Mutations in a nanobody designed against a Spirochaetales mRNA interferase

The target was an mRNA interferase from Spirochaetales: MMNGEIWWIDFQEPRGSAPAFVRPGIIVQNDELNNSEINTTIVIPITTNCRLADYKGNVFLDKSETKLLKDSVALCTQITTVDKQALLERNSRMSKNSLNEVYQEVFWSLGN

The starting nanobody, numbered sequentially like the target, was: EVQLVESGGGLVQAGGSLRLSCVASGITVISRAMAWYRQPPGNERDWVATILGEWISYADSVKGRFTVSRDNAKNTLYLQMNSLEPEDTATYYCWDPELEIWGQGTLVTVSS

A model of the two together, with the target as the first chain:
């Protein structure tokens, strides 16, 4: 897996509404770490609750960009560390523009 | 409008078998990721199984007895339930993690 890819991820725990252990997420960890022996990677979860796009810390994702069935939202305030084994299947790769927008919101969420 | 419709539930004796179906409508193919959940009477919904492409995972309580499959031509997800026990009594739901929708559920009652 590589930075900027969207993967289907086994989160092991429900997040948000009804239990959804398997959900899409964006790989945001540096590729030097992704290619290392470290067992974890850092991801941003994705939801189809597009009402959340209006809140600071969230990024709207057009379905044509993500190759998912619906428009969605990256939850950049919910940065999450997962086991690399939890990465089940690659879905797609973010465009540079959308990925940069995600990084801006992640940096903001971290106090920058 | 996308809907998930479960069917195939009913009353069955312990040790028996049932095959549940979940038909998606409003889309031309079932999602790559689908899940089965169940809600025993008076309890919360429990995860049963997830299918993502060719990857399949089961809850420990059903492993070896339940099998998930799909037929993309019929836009249908299946749950084959063998060696049923009274503890399998529940309303069974299919869940689409990409669309974040539930079906209406189908009741399975296992009598001793």
């Amino acid at each position: 897996m590589m930075n900027g890819e969207i993967w289907w991820i086994d989160f092991q725990e429900p997040r948000g509404s009804a239990p959804a252990f398997v959900r899409p997420g964006i790989i945001v960890q540096n590729d030097e770490l992704n290619n290392s022996e470290i067992n974890t990677t850092i991801v941003i979860p994705i939801t189809t609750n597009c009402r959340l796009a209006d809140y600071k810390g969230n990024v709207f994702l057009d379905k044509s960009e993500t190759k998912l069935l619906k428009d969605s939202v990256a939850l950049c305030t919910q940065i999450t560390t997962v086991d690399k084994q939890a990465l089940l299947e690659r879905n797609s790769r973010m465009s540079k523009n959308s990925l940069n927008e995600v990084y801006q919101e992640v940096f903001w969420s971290l106090g920058n | 409008e996308v809907q998930l419709v479960e069917s195939g539930g009913g009353l069955v004796q312990a040790g028996g078998s049932l095959r549940l179906s979940c038909v998606a409508s409003g889309i031309t193919v079932i999602s790559r990721a689908m899940a089965w959940y169940r809600q025993p009477p008076g309890n919360e919904r429990d995860w049963v199984a997830t299918i993502l492409g060719e990857w399949i995972s089961y809850a420990d309580s059903v492993k070896g007895r339940f099998t998930v499959s799909r037929d993309n031509a019929k836009n249908t997800l299946y749950l084959q339930m063998n060696s049923l026990e009274p503890e399998d009594t529940a309303t069974y739901y299919c869940w689409d993690p990409e669309l974040e929708i539930w079906g209406q559920g189908t009741l399975v009652t296992v009598s001793s």

All structures and changes in binding were predicted by computation, and none was checked experimentally.

1. S57K replaced a CDR2 serine that had no stable contact with the target. Relative to the starting design, the mutation improved predicted binding, and the mutant became the incumbent, the best design so far and the parent of the next mutant. Lys57 formed a salt bridge with target Asp10, probably because the long, positive side chain reached a carboxylate that serine could not. Binder Trp55 also gained packing against target Asp10 and Val22, and binder Ile27 against target Leu69.

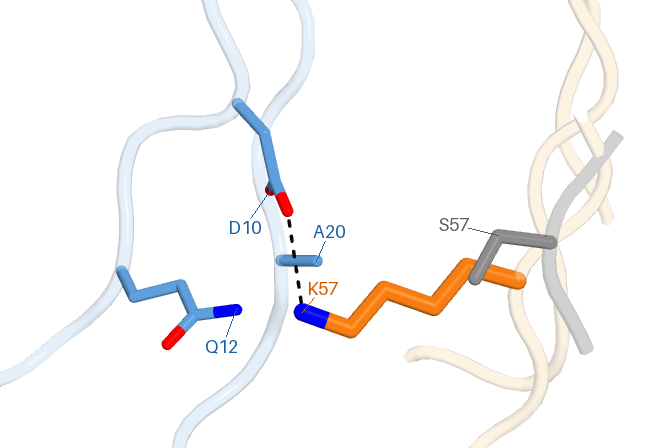
S57K, with the old side chain in gray, the new one in orange, and target Asp10, Gln12 and Ala20 in blue. Dashes in these pictures mark polar contacts in a single prediction; some don't hold up in repeat predictions, and the text doesn't count them.

2. A33G removed a CDR1 methyl group that rested against target Trp8. Built from the incumbent, this mutant was predicted to be the weaker binder and was discarded. Gly33 made no lasting contact, and although salt bridges appeared elsewhere, packing against target Leu69 and Glu89 was partly lost. Uncovering the indole and loosening the backbone were both plausible costs.

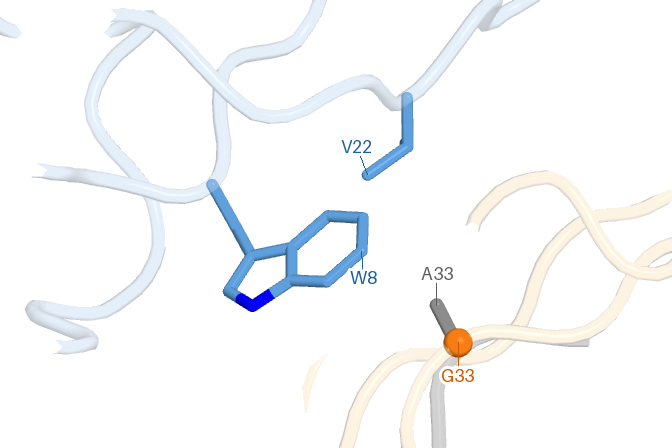
A33G beside target Trp8 and Val22.

3. E98K reversed the charge of a CDR3 glutamate that lay against target Trp8 and Leu69 and hydrogen-bonded to the Leu69 backbone. The modelled interaction was greatly weakened, and the incumbent was kept. The mutant could not be placed reliably on the target. A lysine side chain cannot accept a hydrogen bond, so it may have removed an anchor to the target backbone.

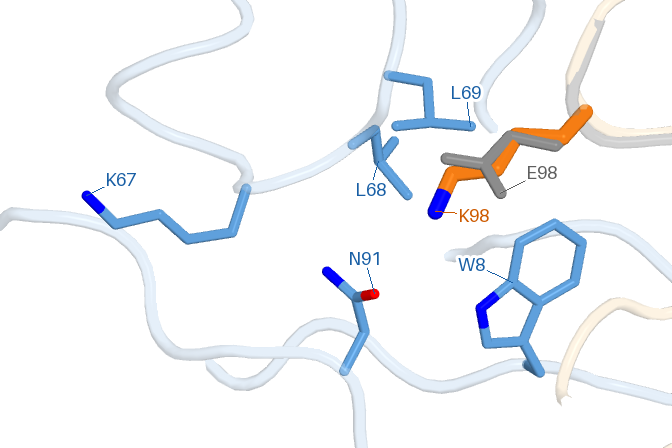
E98K superimposed on the incumbent's pose, with target Trp8, Lys67, Leu68, Leu69 and Asn91.

4. A33P/T50V/P97S altered all three CDRs. Binder Ala33 had contacted target Trp8, Thr50 had contacted target Val22, and Pro97 had only grazed both. Together the mutations reduced predicted binding, and the mutant was dropped. No dependable binding geometry emerged, so contacts could not explain the loss, and no single mutation could be blamed.

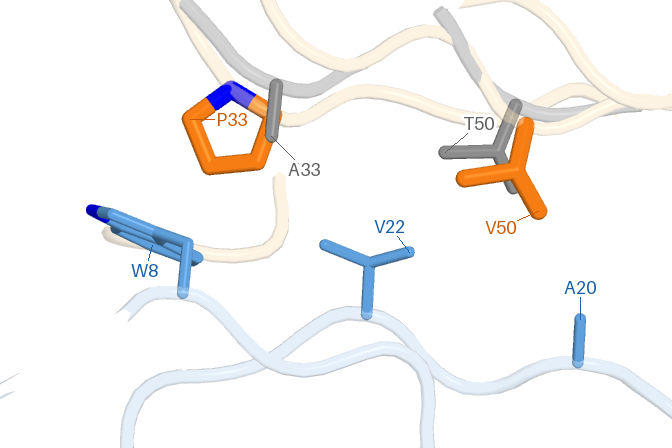
T50V and A33P overlaid on the incumbent's pose, with target Trp8, Ala20 and Val22.

5. S31K/R32K/L52V changed CDR1 and CDR2. Binder Ser31 had no persistent partner, Arg32 brushed target Leu69, and Leu52 sat against target Trp8, Leu88 and Glu89. This mutant was computed to be much the stronger binder and became the incumbent. Lys31 packed against target Glu89, Lys32 remained marginal, and Val52 met target Trp8, Val22 and Leu88, while binder Glu100 lost hydrogen bonds to target Thr47 and the Thr48 backbone. A positive charge near the target glutamate and a compact residue on the hydrophobic patch may both have helped.

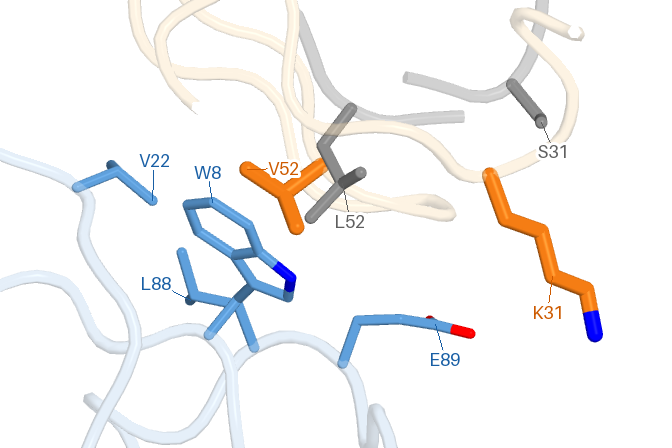
L52V and S31K with target Trp8, Val22, Leu88 and Glu89.

6. T50I/E100Q replaced the CDR2 threonine touching target Val22 and a CDR3 glutamate that still had a hydrogen bond to target Thr48. The predicted interaction was severely weakened, and neither mutation was retained. The mutant's placement was too uncertain to assign contacts. Crowding by isoleucine and loss of the negative charge remained unresolved possibilities.

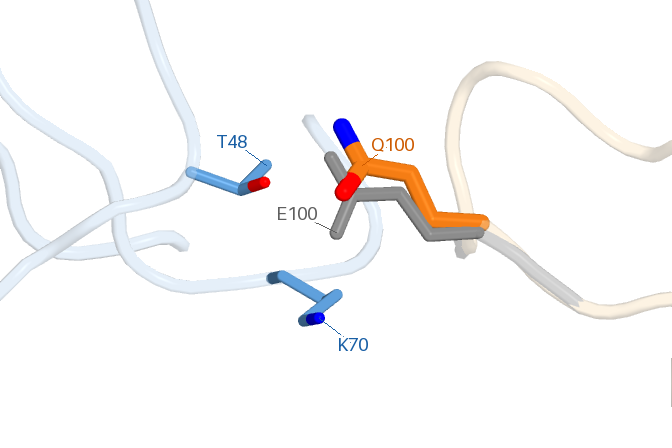
E100Q laid over the incumbent's pose, with target Thr48 and Lys70.

7. V52F/G53T/L99S enlarged two CDR2 residues and shortened one in CDR3. Binder Val52 had contacted target Trp8, Val22 and Leu88, Gly53 had skimmed target Glu89, and Leu99 had leaned on target Leu69 and Lys70. The combination sharply reduced predicted binding, and the incumbent stood. No trustworthy complex was obtained, although excess bulk in CDR2 or loss of the leucine's packing could have been responsible.

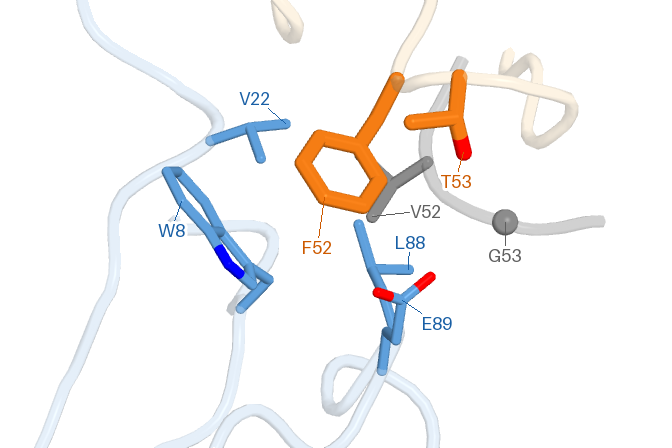
V52F and G53T near target Trp8, Val22, Leu88 and Glu89.

8. E98W/L99Q replaced the CDR3 pair that together covered target Trp8, Leu69 and Lys70, with binder Glu98 also bonded to the Leu69 backbone. The mutant was predicted to be a far weaker binder than the incumbent and was set aside. Its position on the target was unresolved. As with E98K, the result was consistent with a need for the glutamate, although L99Q may have contributed.

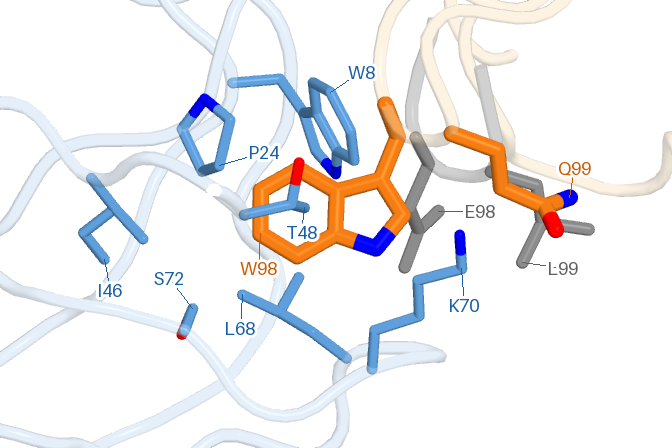
E98W and L99Q among target residues including Trp8, Thr48, Leu68 and Lys70.

9. I30T/A33P changed CDR1, where Ile30 had no regular target contact and Ala33 touched target Trp8. The modelled interaction was strengthened, and both mutations were carried forward. Thr30 still lacked a partner, whereas Pro33 reached both target Trp8 and Val22. Binder Trp55 moved from target Asp10 and Val22 to Ala20, and binder Lys57 gained a hydrogen bond to the backbone of target Ala18. Proline may have added nonpolar surface and stiffened the loop, though its effect was not isolated. Its presence here suggested that mutant 4 had suffered from its other mutations or its different background.

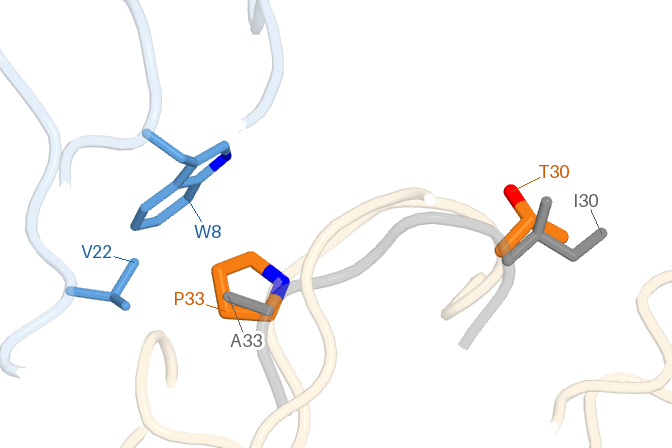
A33P and I30T with target Trp8 and Val22.

10. K31R/P97I exchanged a CDR1 lysine, by then both packed against and salt-bridged to target Glu89, and a CDR3 proline with no sustained contact. The pair improved predicted binding, giving a new incumbent. Arg31 preserved both interactions with the glutamate, and Ile97 reached target Val22, which binder Pro33 ceased to touch. The gain could have come from the new hydrophobic contact, from arginine's broader charged group, or from both.

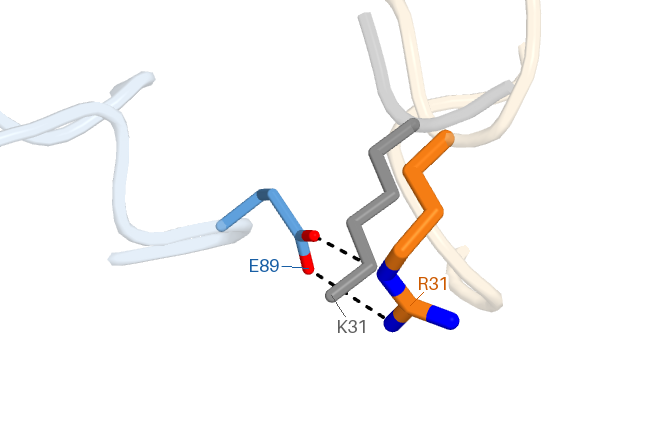
K31R beside target Glu89.

11. K57Y/L99I replaced binder Lys57, hydrogen-bonded to the backbone of target Ala18, and binder Leu99, which touched target Leu69 and made a backbone hydrogen bond to target Lys70. This mutant was computed to be much the weaker binder and was not kept. The nanobody shifted on the target, with Tyr57 hydrogen-bonding to target Asp10 and touching Leu88, and Ile99 lying against target Leu69 and Lys70. Binder Trp55 and Asp60 lost contact with target Ala20 and Ser17, respectively. The new contacts apparently did not compensate for releasing that target loop.

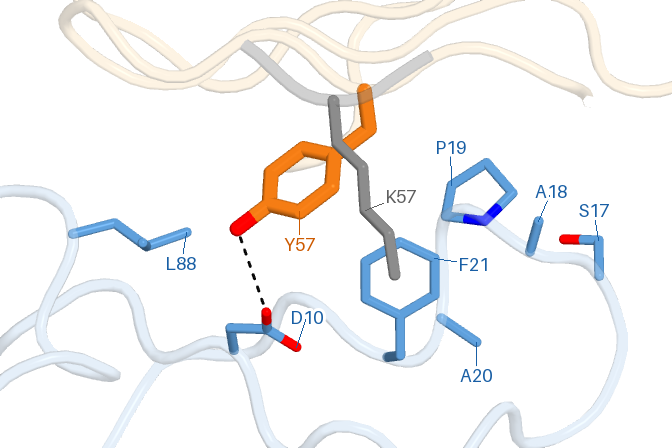
K57Y with target Asp10, Ser17 through Phe21, and Leu88.

12. K57I changed only the lysine that bonded to the backbone of target Ala18. The predicted interaction was greatly weakened, so Lys57 was retained. Ile57 and binder framework residue Trp47 both packed against target Ala20, but binder Trp55 and Asp60 again lost their contacts with that loop. Nonpolar packing seemed a poor substitute for a positive hydrogen-bond donor near backbone carbonyls and target Asp10.

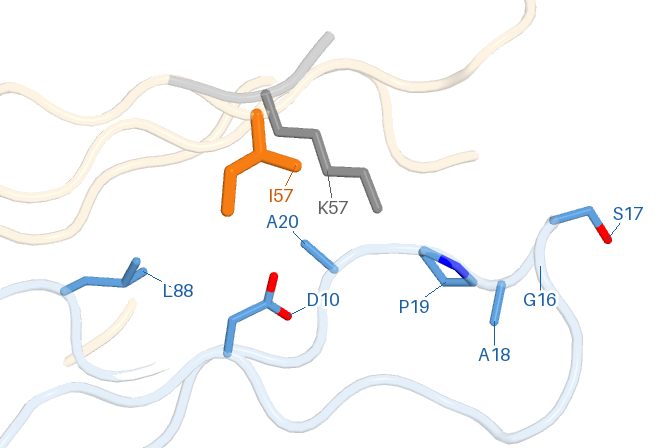
K57I with target Asp10, Gly16 through Ala20, and Leu88.

13. P33A/G53L restored alanine in place of the CDR1 proline on target Trp8 and enlarged the CDR2 glycine that scarcely reached target Glu89. The mutations strongly reduced predicted binding, leaving the incumbent unchanged. Ala33 still touched the tryptophan, and Leu53 packed against the glutamate, while binder Arg31 lost both its packing and its salt bridge there. Leucine probably displaced a charged partner, although removal of the proline may also have mattered.

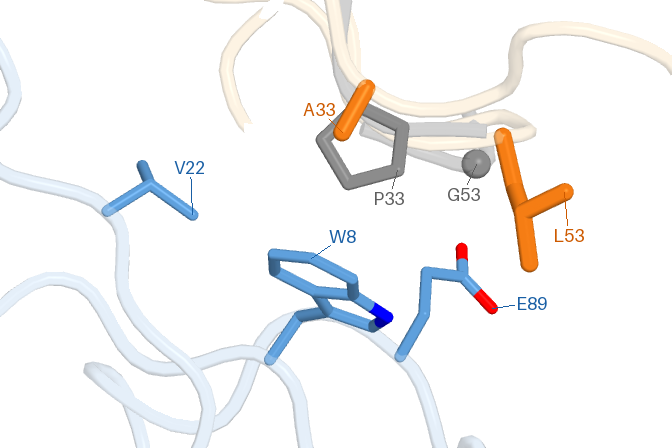
P33A and G53L with target Trp8, Val22 and Glu89.

14. V52I added one carbon to the CDR2 valine that contacted target Val22 and Leu88. Compared with the incumbent, this mutant was expected to be the weaker binder and was discarded. Ile52 kept target Val22 but exchanged Leu88 for Glu89, and binder Lys57 and Leu99 lost their hydrogen bonds to the target. The larger side chain may have disturbed the seating of the wider interface.

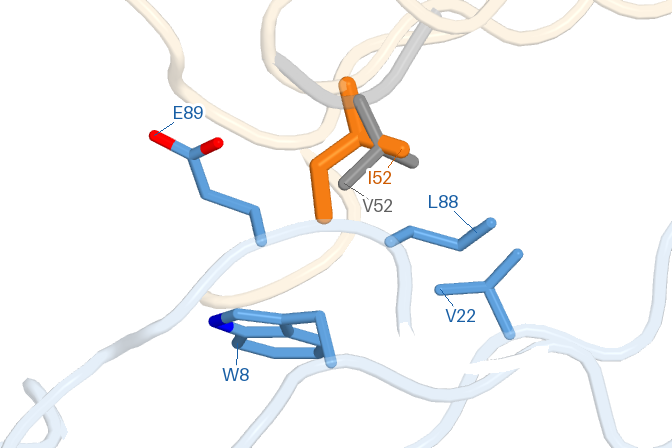
V52I amid target Trp8, Val22, Leu88 and Glu89.

15. V52L returned the same valine, on target Val22 and Leu88, to the starting leucine. The modelled interaction was much weakened, and valine was kept. Leu52 contacted target Trp8, Leu88 and Glu89 but not Val22. Binder Arg31 lost its packing against target Glu89, and binder Lys57 its bond to target Ala18. This single reversion suggested that the smaller residue fitted better and that L52V had contributed to the gain in mutant 5.

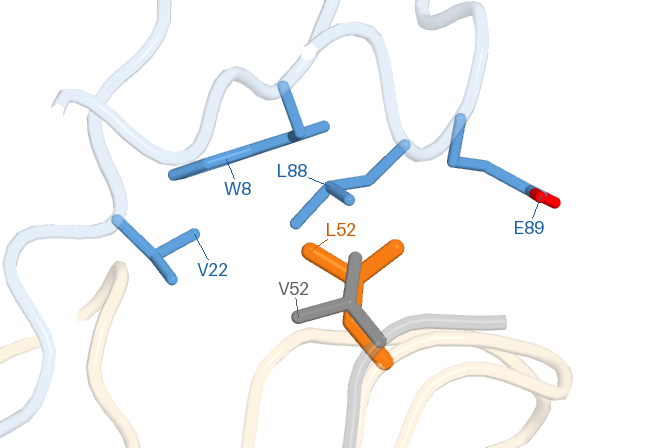
V52L amid target Trp8, Val22, Leu88 and Glu89.

16. R31Q/E100V neutralized the CDR1 arginine salt-bridged to target Glu89 and the CDR3 glutamate that by then only brushed target Thr48 and Lys70. The pair greatly reduced predicted binding and was not adopted. Gln31 hardly reached target Glu89, and Val100 had no consistent contact. Loss of the salt bridge was the simplest explanation, but a role for binder Glu100 could not be excluded, since mutant 6 had also lacked it.

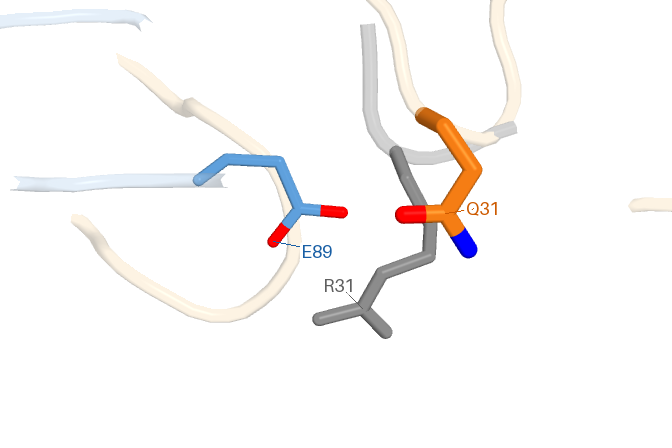
R31Q beside target Glu89.

The best design overall was mutant 10, which carried I30T/S31R/R32K/A33P/L52V/S57K/P97I and was predicted to bind far better than the starting nanobody. Its interface was modelled with confidence, and its sequence was: EVQLVESGGGLVQAGGSLRLSCVASGITVTRKPMAWYRQPPGNERDWVATIVGEWIKYADSVKGRFTVSRDNAKNTLYLQMNSLEPEDTATYYCWDIELEIWGQGTLVTVSS

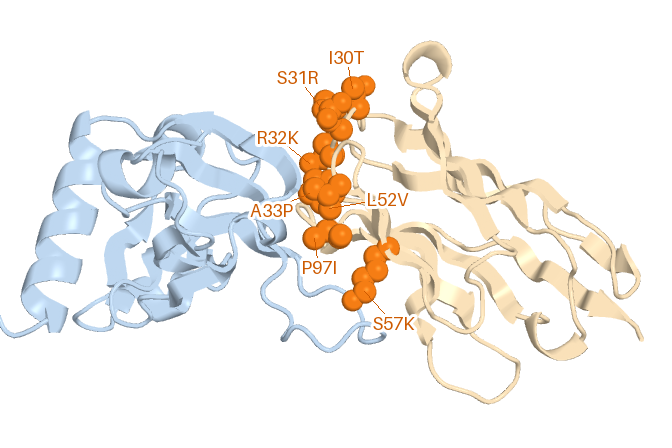
The whole final complex, with the target in pale blue, the binder in pale orange, and side chains that differ from the start as orange spheres.

The predictions favored closely fitted nonpolar side chains over the strand surface formed by target Trp8, Val22 and Leu88. Binder Pro33, Val52, Trp55 and Ile97 covered this patch. Size mattered most clearly at position 52, where valine outperformed both isoleucine and leucine. Around the patch, the favored binder had a positive residue at 31 facing target Glu89, lysine at 57 near target Asp10 and the Ala18 backbone, and glutamate at 98 bonded to the backbone of target Leu69, with binder Leu99 alongside. Binder framework residues Trp47 and Asp60 added packing against target Ser17 through Pro19.

The predictions disfavored glycine at binder position 33, residues larger than valine at 52, isoleucine at 57 and charge reversal at 98. Tyrosine at 57, glutamine at 31, larger residues at 53 and replacements of binder Thr50, Leu99 or Glu100 also appeared only in mutants predicted to bind more weakly, but always with other mutations, so the evidence against each was less direct.